Teaching a Nanobody to Hold a Mixed Greasy and Polar Surface

The target is a DUF4402 domain-containing protein from an Ignavibacteria bacterium, and the binder is a nanobody of 116 residues. The site poses a chemical problem. Its strands present greasy and aromatic side chains, while asparagines, serines and threonines sit close by and need polar partners. A good binder must cover the first group without leaving the second unsatisfied. The structures and the outcomes below are all computed, judged at the modelled binding interface, and none has been measured.

Target sequence: MKHFGKLLTFIIICHSILSAQQVSVPGTARVNMIKPLSITAINNSINFGEIFLTGSAFVYNLHPSQGAVFRIEGHPNRNVIISFSSTSLSNAQWVSQYGGTVGSLNYTPYVVHTGASSVYDLPQVVTNGGSYQLQDVNQNGILYVWVGGTINIQANQPIGDYTGTFNITVTY
Starting nanobody: EVQLQASGGGLVQAGGSLRLSCAASRSISTMVKLGWYRQAPGKQRELVASIGVEDIIFYPDSVKGRFAISRDNAENTVYLQMNSLKPEDTAVYYCNTLSEFFEEFWGQGTQVTVSS

The two are predicted to dock like this:
């Protein structure tokens, strides 16, 4: 019975197995690809036409449907900020060619949109600095903008051809 | 449909003052233009003051410095303060608006008579 103590020591050593521990947690990678903005002048002319002086001061109105037309394109269903301002029209170039008195006219824009419609129907007012959604047309964001407005005419307004620059700015 | 009611006219001596009021039947805060015109007998109607978009004010030279247009959006009312009145200011005065839908509306006139 002197051989029993040596057999118990060999049984304990054989059951150790090393394993690597691995831990993980999910994260989310994300990017949003945005269609760039563009603006196209369908008609860039805000033309009040020929106006006959009456000897009295008056306001002359150009209906937006008869004014300039712009198409905004970009990301569908995304809002854009539309900005514009009043500007001064001058006959200075006309006077430099033909003589007379230099005058000015204050042009105040009046702006509406018709959504994705290229025809003047159901207009919605566009305010300077206002936010408007591009309508989704086959994954293209579209908005049609129409520009008319008013000019104030003096009783003694100097004659000639009045011109100036209108700028419309669109941003995301 | 917008209804406009002009009031505050009357008889005043030269050099005097009057304040005209025009009450609108709806909010005026979104109107494209608010204006005052006048018409003397045998003459064409003429603009004397307007408030446009962004509160841009215009006066013809005949009244500049003497007349002041203002608005009270809370009361839906347009005012014309007329100072240093002259006999040639004698006319019927009309208020006028251009709506955000580009529709024009006219008030009934109020008589202003300036005696020498």

Residues are numbered sequentially along each chain, not by an antibody scheme. Each mutant is compared with the reference, meaning the best design so far. At the outset, the binder's Leu47 covers the target's Ala57, Phe58 and Val59, its Phe58 lies on Asn152 and Gln154, and its Phe102 sits among Asn61, Leu62, His63, Pro64 and Tyr110.

1. Problem: A mutant carries threonine in place of Val32 and tyrosine in place of Phe102. Val32, in CDR1, rests against the target's Tyr110. Phe102, in CDR3, fills the pocket lined by Asn61, Leu62, His63, Pro64 and Tyr110. Predict the consequence of this double swap for target engagement.
Solution: Probably much weaker engagement. The model no longer places either new side chain with confidence, and the reference stays as it was. Both swaps add a hydroxyl where the old residue was purely greasy, which may be costly to bury. The pair cannot tell us which swap matters more.

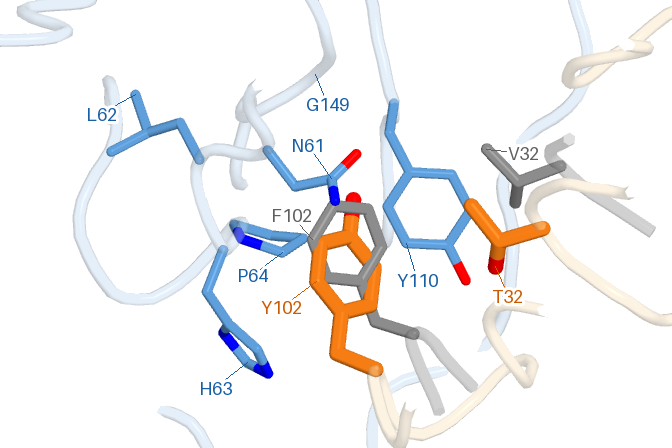
Threonine in place of Val32 and tyrosine in place of Phe102, near target residues Asn61, Leu62, His63, Pro64, Tyr110 and Gly149; old side chains are gray, new ones orange and target residues blue. Here and below, any dashes link polar atoms that lie close in one sampled model; the text goes by what most predictions agree on, which may be fewer bonds.

2. Problem: Val53, in CDR2, only grazes the target's Thr108 and Pro109. Does histidine in place of Val53 improve binding to the target?
Solution: Yes, binding is predicted to improve, and the mutant becomes the reference. His53 now lies against Tyr110. Elsewhere, the binder's Lys33 gains a hydrogen bond to Thr150, and its Ser50 gains one to Asn152. A likely reason is that an aromatic, partly polar ring suits a tyrosine neighbour better than a small aliphatic side chain does.

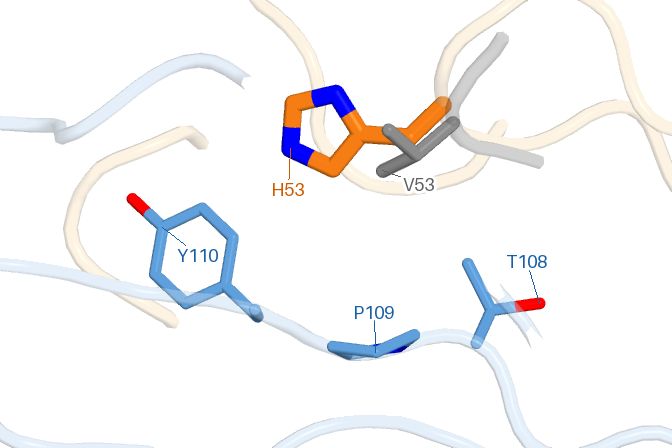
Histidine in place of Val53, near target residues Thr108, Pro109 and Tyr110.

3. Problem: Starting from the His53 reference, a mutant has leucine in place of Ile56 and serine in place of Phe102. Ile56, in CDR2, has slight contact with the target's Ser86 and Asn106, while Phe102 still occupies its pocket. Does this mutant retain less affinity for the target than the reference?
Solution: Yes, it is predicted to retain far less, so the reference is unchanged. Neither new side chain has a trustworthy position in the model. Serine is small and polar, so it probably cannot fill the space a phenyl ring occupied. Still, two swaps arrive together here, and the share of each is open.

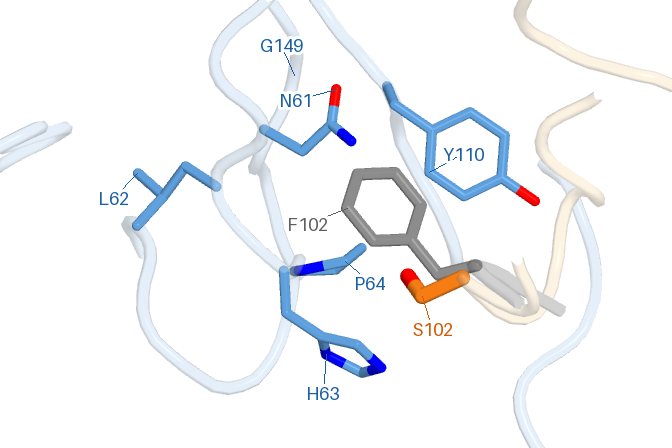
Serine in place of Phe102, laid onto the earlier design's pose, near target residues Asn61, Leu62, His63, Pro64, Tyr110 and Gly149.

4. Problem: Leucine goes in place of Ser50 and glutamine in place of Tyr59, both in CDR2. Ser50 hydrogen-bonds to the target's Asn152, and Tyr59 lightly touches Gln154. Predict the consequence for target engagement.
Solution: Probably much weaker engagement, and the reference stays. The predicted placement of both residues becomes unreliable. Leucine's side chain cannot form a hydrogen bond, so Asn152 probably loses a polar partner. The glutamine swap may contribute too, and this mutant does not separate them.

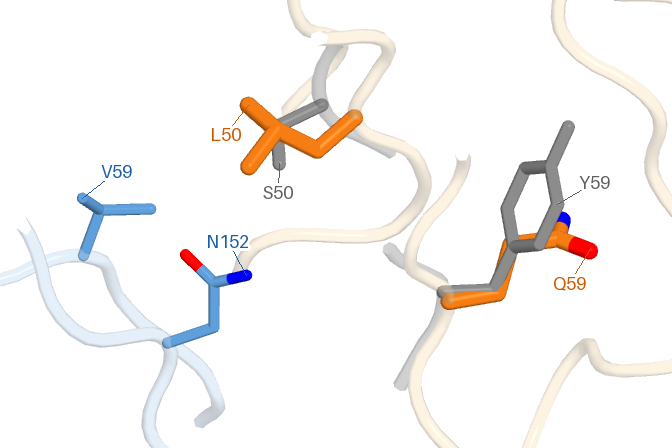
Leucine in place of Ser50 and glutamine in place of Tyr59, near target residues Val59 and Asn152.

5. Problem: Serine in place of Phe102 now appears alone, with Ile56 left intact. The phenylalanine's neighbours are again Asn61, Leu62, His63, Pro64 and Tyr110. Does this single swap improve binding to the target?
Solution: No, it is predicted to make binding much worse, and the reference is kept. Once more, the model gives no dependable position for Ser102. This isolates the effect: losing the ring at 102 is enough for a large predicted drop. The likely cause is the loss of greasy, aromatic bulk. What leucine does at position 56 remains unknown.

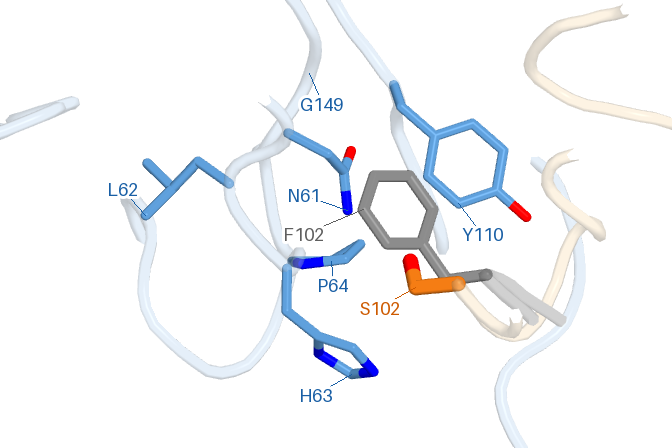
Serine in place of Phe102, near target residues Asn61, Leu62, His63, Pro64, Tyr110 and Gly149.

6. Problem: Glu54, in CDR2, makes only a glancing contact with the target's Asn128. Aspartate in place of Glu54 keeps the negative charge and shortens the side chain by one carbon. Does the mutant retain less affinity for the target than the reference?
Solution: No, it is predicted to hold more, and it becomes the new reference. Asp54 hydrogen-bonds to Ser86 and Thr108 and also rests against Thr108. His53 gains a hydrogen bond to the backbone of Pro109, and the backbone of the binder's Tyr59 gains one to Gln154. The shorter acid probably fits better beside these two hydroxyl-bearing residues.

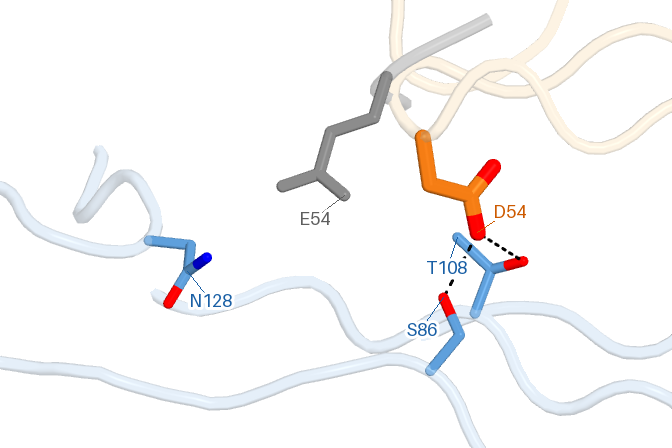
Aspartate in place of Glu54, near target residues Ser86, Thr108 and Asn128.

7. Problem: Now the reference carries His53 and Asp54. A mutant places arginine in place of Asp54, which bonds to Ser86 and Thr108, and tyrosine in place of Phe102, whose neighbours now include Gly149 as well. Predict the consequence for target engagement.
Solution: Probably much weaker engagement; the reference is not replaced. The modelled positions of both new side chains are too uncertain to read contacts from. Arginine is far longer than aspartate and reverses its charge, so it probably cannot take over the same contacts. Tyrosine at 102 is again tested only in company, so its own effect stays unresolved.

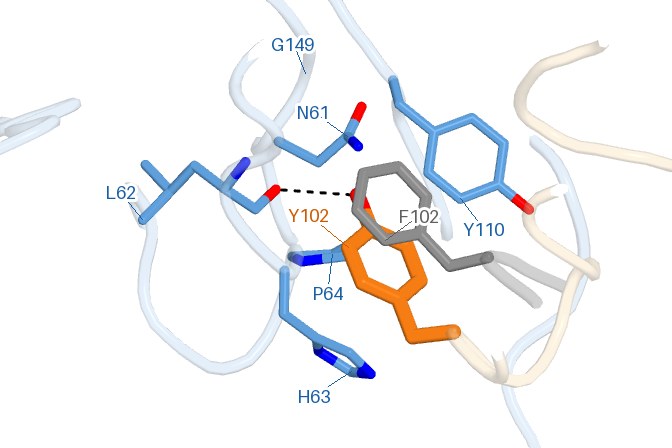
Tyrosine in place of Phe102, near target residues Asn61, Leu62, His63, Pro64, Tyr110 and Gly149.

8. Problem: Leu98, in CDR3, has light contact with the target's Asn61 and Thr150. Isoleucine has the same atoms arranged with a different branch. Does isoleucine in place of Leu98 improve binding to the target?
Solution: No, it is predicted to make binding worse, so the reference stands. Ile98 lightly touches Val59 and Asn61, and the binder's Tyr37 even gains a hydrogen bond to the backbone of Val59. These contacts do not explain the loss. A poorer fit of the differently branched side chain is possible, but the model does not show it directly.

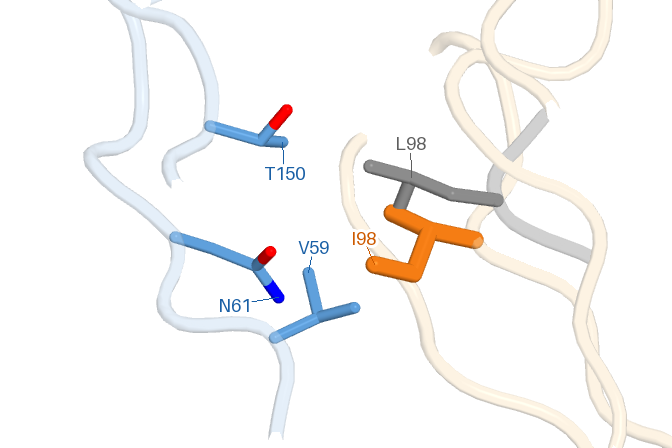
Isoleucine in place of Leu98, near target residues Val59, Asn61 and Thr150.

9. Problem: Proline goes in place of Asp54, the residue that hydrogen-bonds to the target's Ser86 and Thr108. Does this mutant retain less affinity for the target than the reference?
Solution: Yes, it is predicted to retain less, and the reference carries on. Pro54 keeps no lasting contact with the target. The binder's Glu46 also loses its contact with Ser56, and His53 loses its hydrogen bond to the backbone of Pro109. Proline's side chain has no polar group, so it probably cannot replace what the acid offered to the hydroxyls.

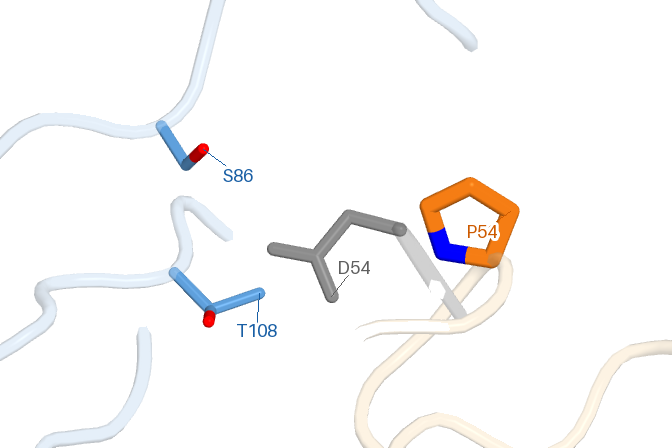
Proline in place of Asp54, near target residues Ser86 and Thr108.

10. Problem: Two milder replacements come together: glutamine in place of His53, which bonds to the backbone of Pro109, and asparagine in place of Asp54, which bonds to Ser86 and Thr108. Both newcomers are polar and can form hydrogen bonds. Predict the consequence for target engagement.
Solution: Probably weaker engagement, with no change of reference. Neither Gln53 nor Asn54 holds a stable contact with the target. Being polar is apparently not enough here; the missing ring at 53, the missing charge at 54, or both may matter.

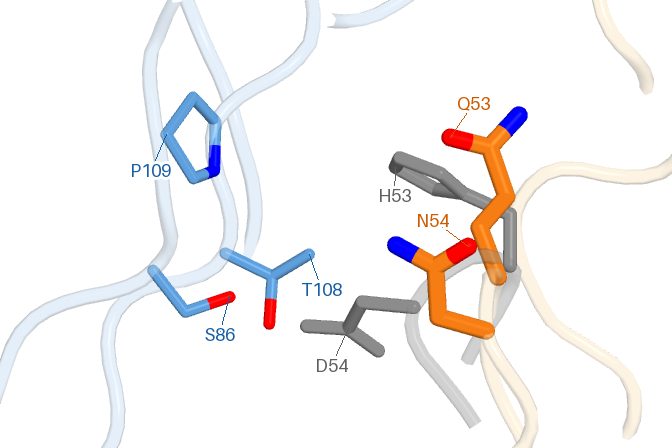
Glutamine in place of His53 and asparagine in place of Asp54, near target residues Ser86, Thr108 and Pro109.

11. Problem: The binder's Phe58, in CDR2, lies on the target's Asn152 and Gln154, and its Phe102 fills the CDR3 pocket. Does a mutant with histidine in place of Phe58 and arginine in place of Phe102 improve binding to the target?
Solution: No, binding is predicted to become much worse, and the reference holds. The model is not sure where either new residue goes. Arginine brings a positive charge to a largely greasy pocket, which is probably unfavorable. Whether histidine at 58 does harm by itself cannot be judged.

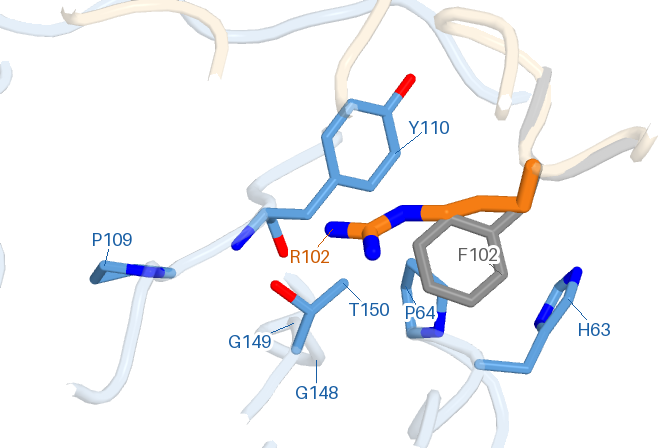
Arginine in place of Phe102, laid onto the earlier design's pose, near target residues His63, Pro64, Pro109, Tyr110, Gly148, Gly149 and Thr150.

12. Problem: Lys33, in CDR1, hydrogen-bonds to the target's Thr150 and rests against it. Valine in place of Lys33 gives up both the charge and the length. Does the mutant retain less affinity for the target than the reference?
Solution: No, it is predicted to hold more, and it becomes the reference. Val33 sits against the target's Val59. The gain comes despite lost hydrogen bonds: from Asp54 to Thr108, from the backbone of Tyr59 to Gln154, and from the backbone of Glu100 to Tyr110. Probably a small greasy side chain beside Val59 is worth more than a charged one that must give up water.

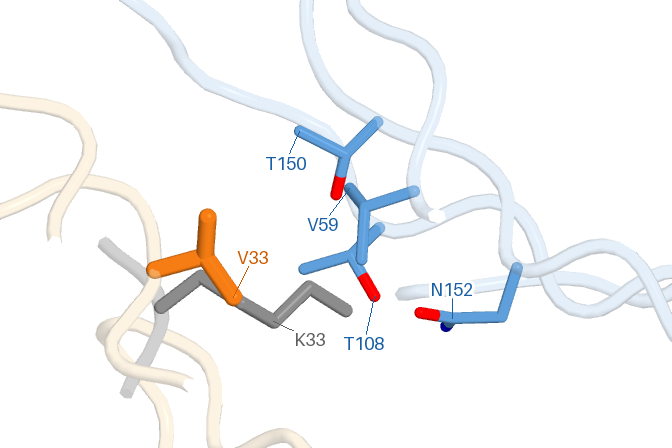
Valine in place of Lys33, near target residues Val59, Thr108, Thr150 and Asn152.

13. Problem: If a greasy residue sits at position 33, is a bigger one useful? Leucine goes in place of Val33, which rests against the target's Val59. Predict the consequence for target engagement.
Solution: Probably weaker engagement, so valine stays in the reference. Leu33 still meets Val59, and Asp54 even gains a hydrogen bond to Ser86. The contacts therefore do not account for the loss. Leucine's extra carbon may simply be too much for the space.

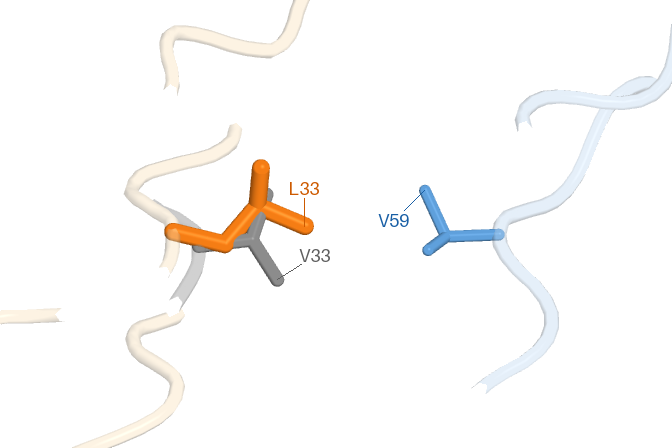
Leucine in place of Val33, near target residue Val59.

14. Problem: Serine goes in place of the binder's Phe58, which covers the target's Asn152 and Gln154, and methionine in place of Glu100, a CDR3 residue with slight contact to Tyr110. Does this mutant improve binding to the target?
Solution: No, it is predicted to make binding much worse, and the reference remains. Ser58 keeps contact with Asn152 but not Gln154, and the binder's Asp61 loses its hydrogen bond to Gln154. Met100 lightly touches Tyr110, Pro123 and Val125. Loss of the broad ring at 58 is a likely contributor, though methionine's part is not isolated.

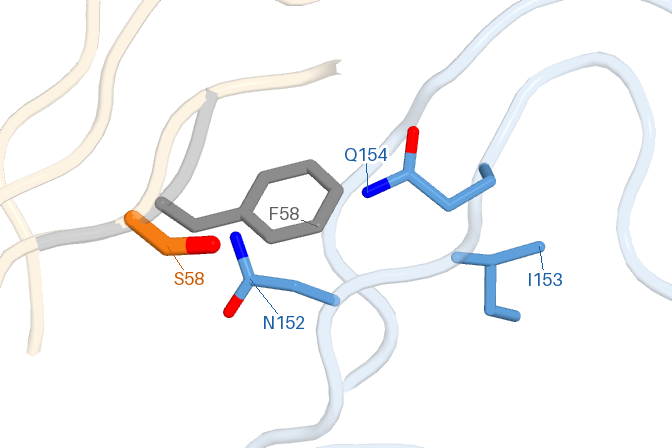
Serine in place of Phe58, near target residues Asn152, Ile153 and Gln154.

15. Problem: Threonine goes in place of Ile56 and serine in place of Phe101. Ile56, in CDR2, slightly touches the target's Ser86 and Thr108; Phe101, in CDR3, slightly touches His63. Does the mutant retain less affinity for the target than the reference?
Solution: No, it is predicted to hold more, and it becomes the reference. Thr56 makes light contact with Ser86, Asn106 and Thr108, and Ser101 still only brushes His63. Elsewhere, the binder's Thr30 comes to rest against Val125, and the backbone of Tyr59 bonds to Gln154. Polar side chains may suit these lightly used positions better than greasy ones, but the two swaps are not separated.

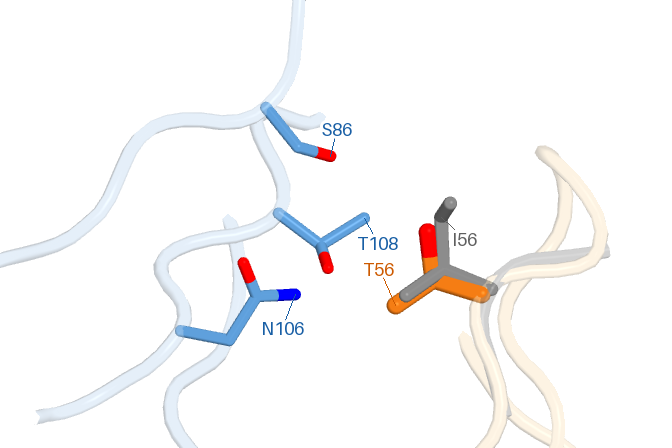
Threonine in place of Ile56, near target residues Ser86, Asn106 and Thr108.

This last mutant is the best design overall, and it is predicted to be far better than the start. It carries five swaps: Val33, His53, Asp54, Thr56 and Ser101.

Final nanobody: EVQLQASGGGLVQAGGSLRLSCAASRSISTMVVLGWYRQAPGKQRELVASIGHDDTIFYPDSVKGRFAISRDNAENTVYLQMNSLKPEDTAVYYCNTLSESFEEFWGQGTQVTVSS

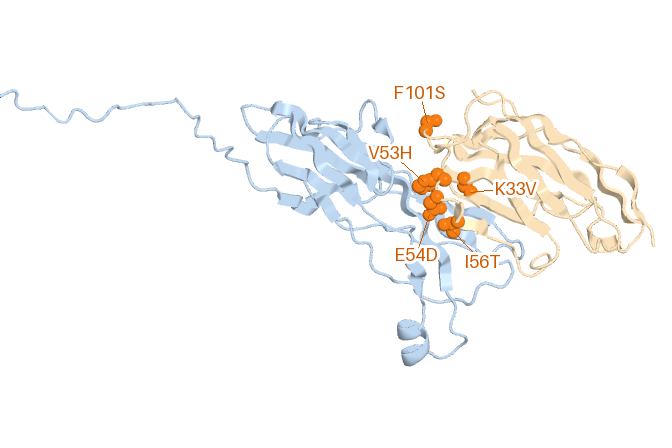
The whole final complex, with the target in pale blue, the binder in pale orange and the side chains that differ from the start as orange spheres.

What does this target want from a binder? The predictions favor a greasy core with well-chosen polar contacts around it. Phe102 is central: it fills the pocket formed by Asn61, Leu62, His63, Pro64 and Tyr110. Serine alone there costs a great deal, and mutants with tyrosine or arginine there also fare far worse, though always alongside a second swap. The binder's Phe58 seems to want its ring kept over Asn152 and Gln154, again with the doubt that comes from paired swaps. Leu47, never varied, covers Ala57, Phe58 and Val59 and is sensibly left alone.

Near the target's Val59, position 33 favors a compact greasy side chain: valine is predicted to beat both lysine and leucine. Leucine is preferred to isoleucine at 98, for reasons the contacts leave unclear.

The polar positions are just as particular. Position 54 favors a short acid facing Ser86: glutamate, which is longer, and proline, which has no polar group, both do worse by themselves. Arginine and asparagine also appear in weaker mutants, but only in pairs. Histidine at 53 is favored over valine, and glutamine there is doubtful. Ser50, a partner for Asn152, is best kept small and polar, although its leucine swap was also paired. Asp61 bonds to Gln154 and merits keeping. Where contact is light, at 56 and 101, threonine and serine together are predicted to help.

What to avoid, then, is shrinking or charging the aromatic anchor at 102, adding bulk at 33, and assuming that any polar residue can replace a well-placed one.